Designing a minibinder against ARL16

The site on ADP ribosylation factor like GTPase 16 (ARL16) from Myotis myotis posed a mixed chemical problem. Its strands and helices presented hydrophobic side chains, which favor burial, alongside polar and charged groups, which need new partners when stripped of water.

Target sequence: MGPIWPSYYGNCRSLLFMIDASNPTQLSAACAQLLGLLSAEPLAEAQVLILFNKTDLSCYMTVEEMKSLIRLPDIIACAKQNITVADISARTGTGLTQVLRWLQDTHGAG

Starting minibinder, 63 residues: MLKLVKLEEEEIDEGTYLYIYAIEDENSKKPYLLVVNATKESEEEVEEALRLILKLANEVENQ

Structure prediction before any mutation:
Amino acid sequence: MGPIWPSYYGNCRSLLFMIDASNPTQLSAACAQLLGLLSAEPLAEAQVLILFNKTDLSCYMTVEEMKSLIRLPDIIACAKQNITVADISARTGTGLTQVLRWLQDTHGAG
Amino acid sequence: MLKLVKLEEEEIDEGTYLYIYAIEDENSKKPYLLVVNATKESEEEVEEALRLILKLANEVENQ
């Protein structure tokens, strides 16, 4: 893993992390990246939005099963950050109003 | 005004990428960091959706 990202952390107010909910085989890799970001000191007080994208596509694992598999409730409970979760579809637009609202809330809190 | 800036992409598996963006605010020095796990095809859908969200957010800000 070549994490070139550390130069970006130090000047960020918030984190959005999008997970491809149609591809469970990549779930552990995505989770590892998420956990690394949540543990980064520069992001310790960031507001976080986790997005599960492609909820409109059929998959052998439901989004709720994926959340359980990565232990999302435990991640949220143990994190220092305030974490919000949204299920979305970029293709159909489902859930994007919640993303908009989150951006408005965090933009104003700034 | 919020705008989307594409920073980097990294292939983490065959056909699967991490796309890194910033959402920059002209009135603030601290952008949002956005990390997207997607295929190349779905990244285009994500980018289009994000640009729409930001357009709507910017229009509401003129309230």
């Amino acid at each position: 893993m070549g994490p070139i990202w550390p130069s970006y952390y130090g000047n960020c107010r918030s984190l959005l992390f999008m997970i491809d909910a149609s591809n469970p085989t990549q779930l552990s890799a995505a989770c590892a990246q998420l956990l690394g970001l949540l543990s980064a000191e520069p992001l310790a007080e960031a507001q976080v939005l986790i997005l599960f994208n492609k909820t409109d596509l059929s998959c052998y694992m439901t989004v709720e099963e994926m959340k359980s598999l990565i232990r999302l409730p435990d991640i949220i409970a143990c994190a220092k950050q305030n974490i919000t979760v949204a299920d979305i579809s970029a293709r159909t637009g489902t859930g994007l109003t919640q993303v908009l609202r989150w951006l408005q809330d965090t933009h104003g809190a700034g | 005004m919020l705008k989307l800036v594409k920073l980097e992409e990294e292939e983490i598996d065959e056909g699967t990428y991490l796309y890194i963006y910033a959402i920059e605010d002209e009135n603030s020095k601290k952008p949002y960091l956005l990390v997207v796990n997607a295929t190349k095809e779905s990244e285009e859908e994500v980018e289009e959706a994000l640009r729409l969200i930001l357009k709507l957010a910017n229009e509401v800000e003129n309230q």

All structures came from modelling, and the effects on binding were predicted from them rather than measured.

The first design, A38I/E45D, tied on predicted affinity with the starting binder, which remained the working design. On the binder's third strand, I38 reached target M18 and D20, where alanine had made no lasting contact. In its helix, D45 kept the contact with target R91, adding a salt bridge to it and packing against A90. The loss of binder S42's hydrogen bond to target K54 may have offset these gains.

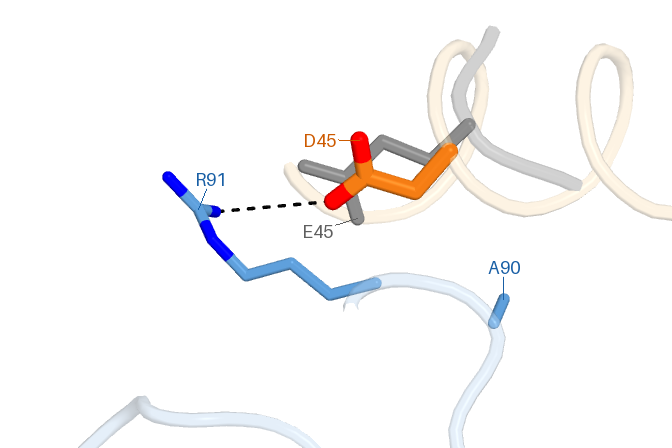
Binder E45D beside target A90 and R91, with the old side chain gray, the new one orange and target residues blue. Dashes in these pictures mark polar contacts in a single prediction; the text follows the consensus of the predictions, so the two can differ.

V36L/T39Y was predicted to underperform the working design in binding. Binder V36 had rested on target M18, whereas L36 met W5, F17 and L37 and formed backbone hydrogen bonds with L16 and M18, suggesting that the third strand had slipped. Binder loop residue Y39 settled against target D20 and K54. Either mutation could have been responsible.

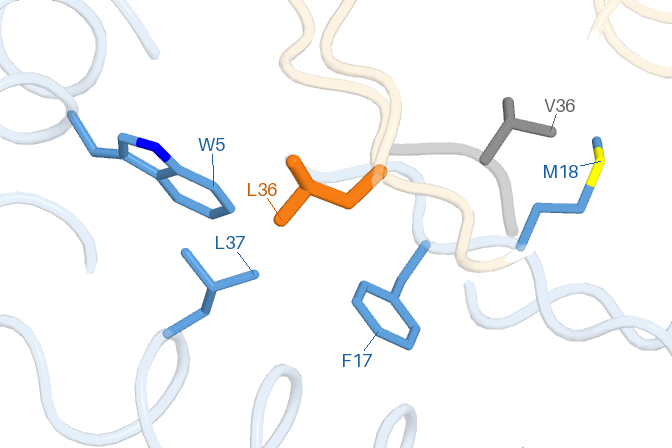
Binder V36L with target W5, F17, M18 and L37.

With K29H/Y32L, modelled engagement with the target faded. Y32, on the binder's third strand, had lain among target R13, S14, L16, W102, L103 and T106, hydrogen bonding to T106 and nearby backbone. Leucine, lacking the ring and hydroxyl, lost those bonds and much of the packing. In the preceding binder loop, H29 lost a backbone hydrogen bond to target N11, which may also have mattered.

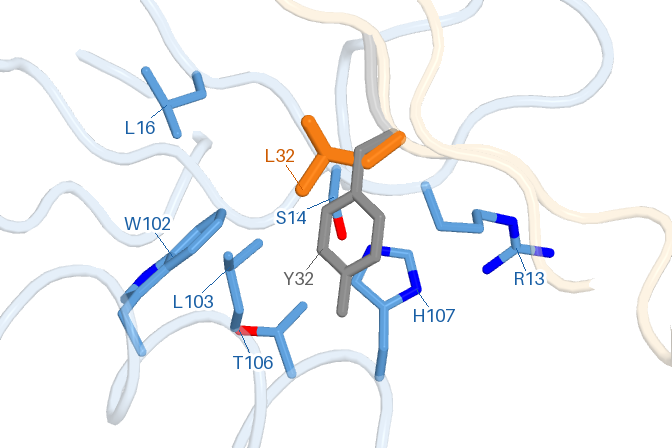
Binder Y32L with target residues including L16, W102, T106 and H107.

The computed interface of L33T was worse than the working design's. Binder L33 had nestled against target Y9, C12 and L15 while its backbone paired with S14 and L16. Threonine lost that pairing and contacted target S14, L15, W102 and H107, so a small polar side chain apparently held the strand less well.

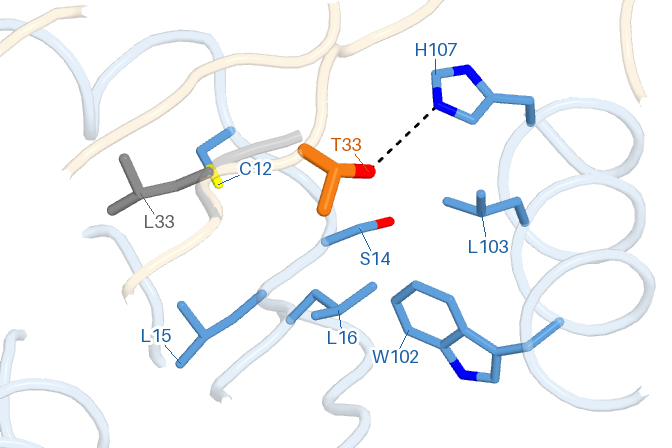
Binder L33T with target residues including C12, L15, W102 and H107.

L56M was expected to leave the strength of the complex about unchanged. Both side chains reached from the binder's helix to target L100, consistent with one hydrophobic group standing in for another of similar size.

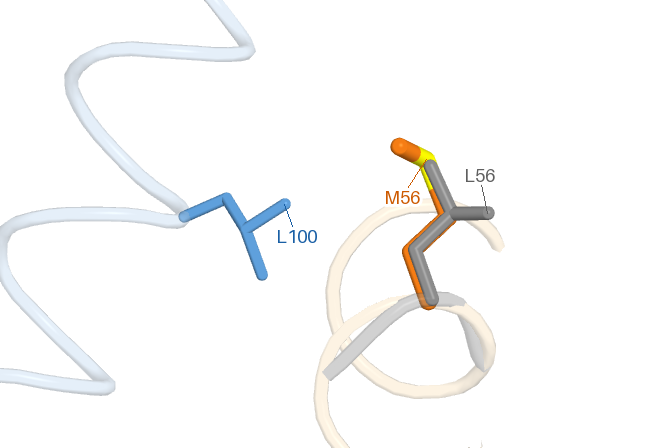
Binder L56M beside target L100.

V60T roughly tied with the working design on predicted affinity. Near the end of the binder's helix, threonine turned a glancing contact with target Q104 into a hydrogen bond. Such a bond may bring little when it merely replaces one to water.

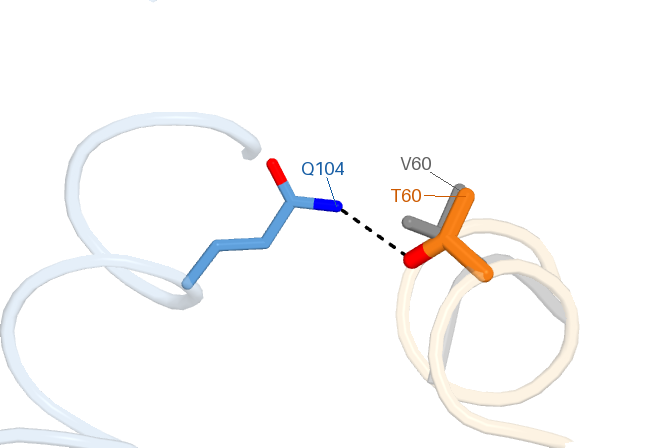
Binder V60T beside target Q104.

Predicted binding for L33Q/E45Q fell short of the working design's. Binder Q33 still reached target Y9 and C12 but lost the L15 contact and backbone pairing with S14. In the binder's helix, neutral Q45 no longer lay against target R91. Either an amide in hydrophobic surroundings or the missing charge could explain the decline.

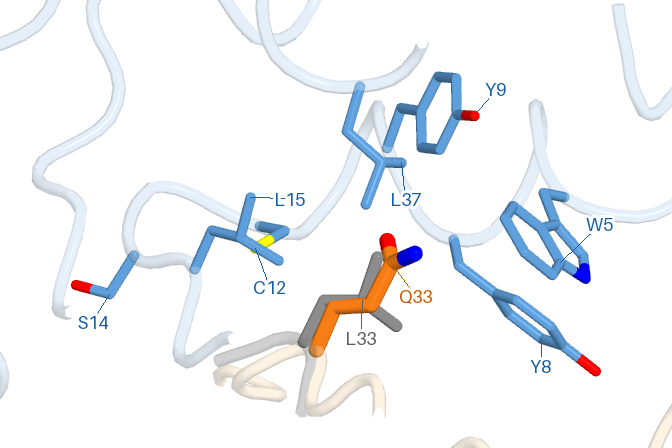
Binder L33Q with target residues including Y8, Y9, C12 and L15.

V35L/A38K weakened the modelled engagement. On the binder's third strand, L35 kept its backbone pairing and its contact with target F17 and added L37, while K38, like alanine, found no steady partner. These local contacts did not explain the result, though others slipped, including binder L18 against target Q33.

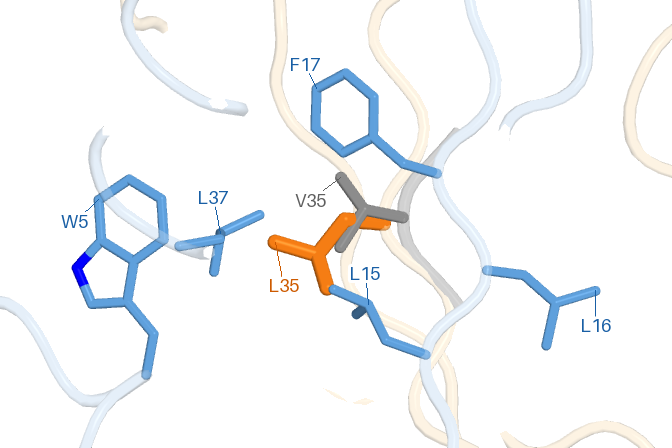
Binder V35L with target W5, L15, L16, F17 and L37.

D25G/L33I gave a poorer computed interface than the working design. Glycine removed the binder loop's hydrogen bond to target H107. Binder I33 preserved the strand pairing but lost target Y9, perhaps because isoleucine branches closer to the backbone. The two effects could not be separated.

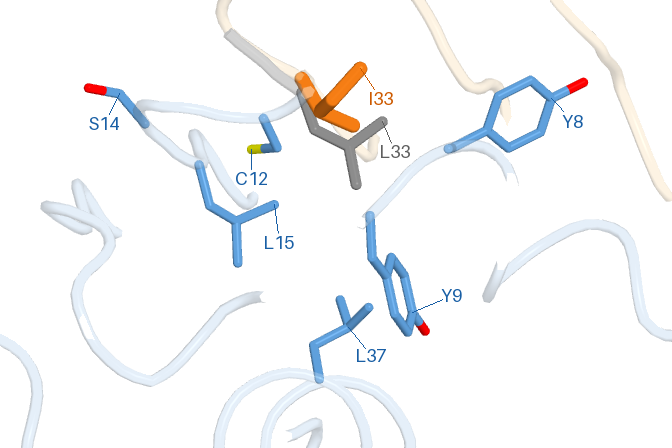
Binder L33I with target residues including Y9, C12 and L15.

L2F/A57E was expected to make the complex neither stronger nor weaker. Near the binder's N terminus, F2 touched target H107 as leucine had. In the binder's helix, E57 leaned on target L100 and hydrogen bonded to Q104, but binder L56 lost its own L100 contact, suggesting an even trade.

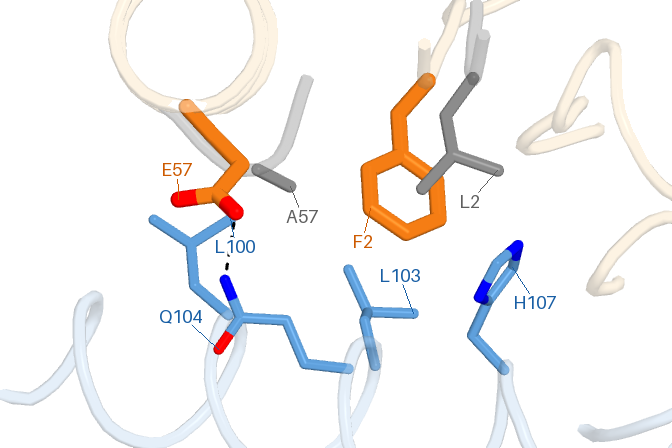
Binder L2F/A57E with target L100, L103, Q104 and H107.

L34I/S42R won on predicted affinity and replaced the starting binder as the working design. On the binder's third strand, I34 retained the contact with target L16. In its helix, R42 exchanged serine's hydrogen bond to target K54 for light contacts with S22, N53, K54, T55 and R91. Binder I12 also gained packing against target A29 and Q33. The contacts offered no clear reason to credit either mutation alone.

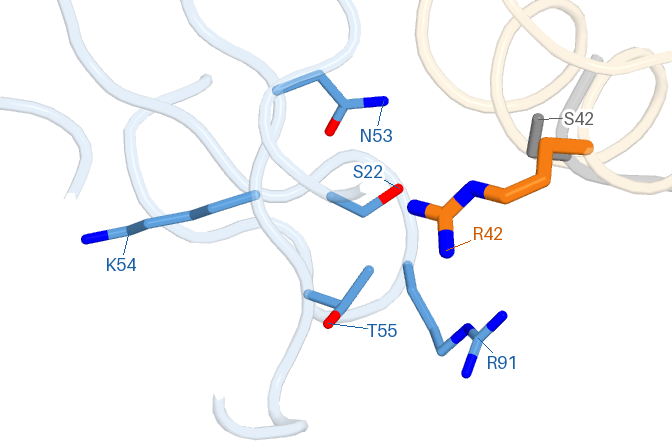
Binder S42R with target S22, N53, K54, T55 and R91.

R42E underperformed the working design in predicted binding by a wide margin. The glutamate formed a salt bridge with target K54, but also brought its negative charge close to target D20. Repulsion there probably outweighed the new attraction, a penalty that neither serine nor arginine would have paid.

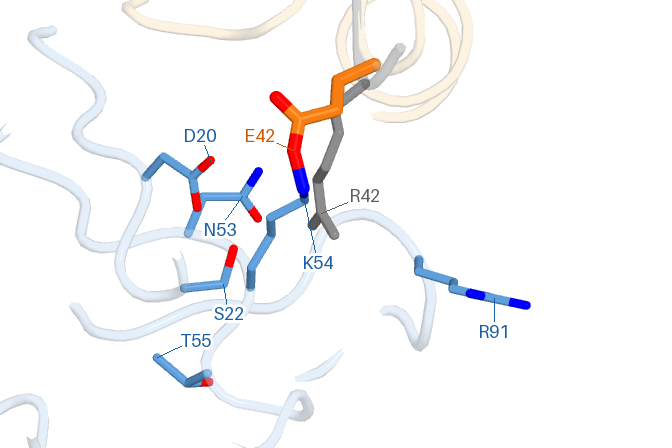
Binder R42E with target residues including D20 and K54.

Modelled engagement declined with L18N. On the binder's second strand, leucine had touched both target W5 and Q33. Asparagine stayed against Q33 and hydrogen bonded to it, but lost W5, suggesting that covering the tryptophan was worth more than the polar bond.

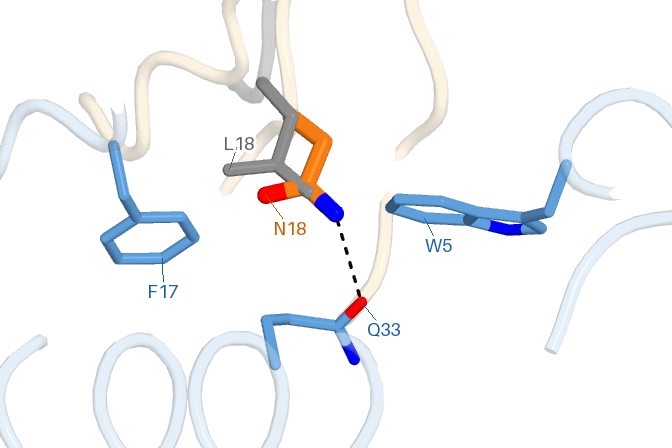
Binder L18N with target W5, F17 and Q33.

The computed interface of K30I was better, and this became the working design. In the binder loop before the third strand, lysine had lain against target N11 and R13, whereas isoleucine met H107. Neighboring binder P31 gained a backbone hydrogen bond with target S14, so the benefit may have come from reseating the start of the strand, or from removing a positive charge near target R13.

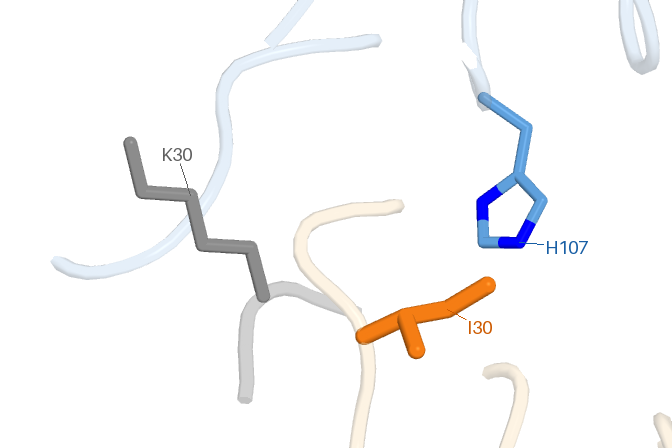
Binder K30I beside target H107, with the old binder laid onto the new pose.

P31R/N37P was expected to strengthen the complex, and both mutations joined the working design. At one end of the binder's third strand, R31 only grazed target C12 and S14, giving up proline's backbone pairing. At the other, P37 lost hydrogen bonds to target M18 and D20, kept A30 and added F17, a suitable partner for its nonpolar ring. The binder shifted, bringing its Y32, T39 and L52 against target L16, Q26 and A90, respectively. This broader repacking may have repaid the lost bonds.

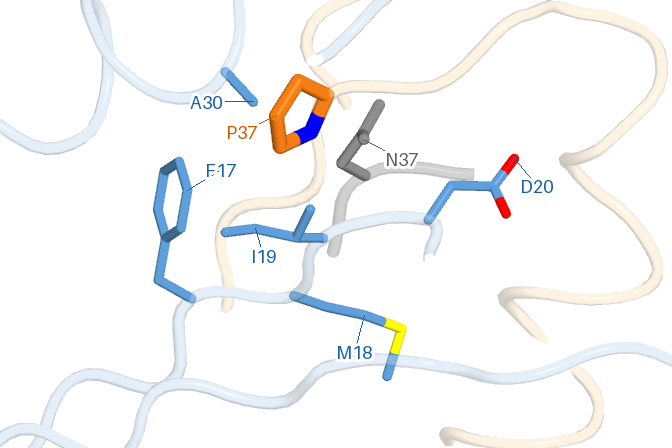
Binder N37P with target F17, M18, I19, D20 and A30.

T16I/L52I came out about level on predicted affinity and was not kept. On the binder's second strand, I16 still touched target Q26 but lacked the hydroxyl to bond with it. In the binder's helix, I52 added target L96 to its A90 contact, while binder I53 lost target V99. Gains and losses plausibly cancelled.

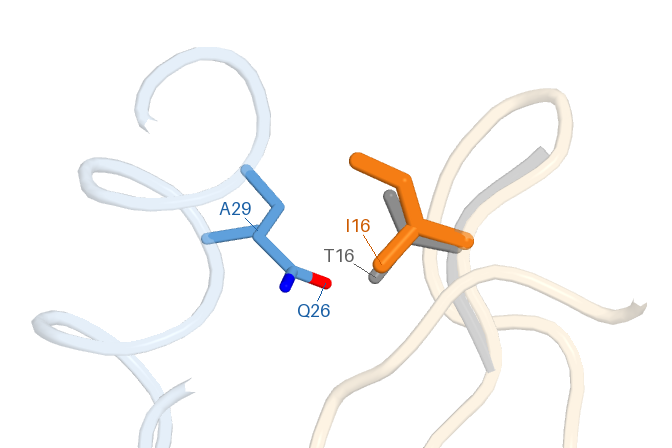
Binder T16I with target Q26 and A29.

The best design overall carried K30I/P31R/L34I/N37P/S42R. Its interface was modelled with confidence, and it was predicted to bind far better than the starting binder.

Final sequence: MLKLVKLEEEEIDEGTYLYIYAIEDENSKIRYLIVVPATKEREEEVEEALRLILKLANEVENQ

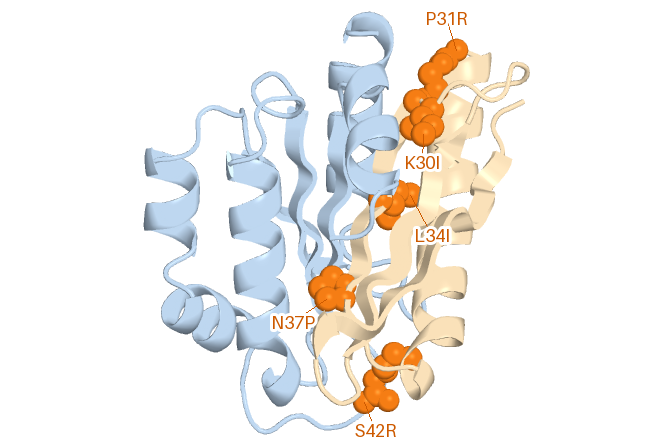
The final complex, with the target pale blue, the binder pale orange and mutated side chains as orange spheres.

The predictions favored a binder whose third strand paired, through L33 and V35, with the backbone of target S14, L16 and M18, surrounded by hydrophobic packing. On the binder, that meant leucine at 33, an aromatic residue at 32 against target W102 and L103, and a nonpolar side chain at 18 over target W5. Isoleucine suited binder position 30, finally resting on target Y8 and C12, while binder P37 was favored in combination with R31. The binder's helix covered target V99 and its neighbors with nonpolar I53 and L56, and its R42 ended in a salt bridge with target D20. The predictions argued against a negative charge at binder position 42 and polar replacements at 18 or 33, and showed no clear reward for added hydrogen bonds to target Q104.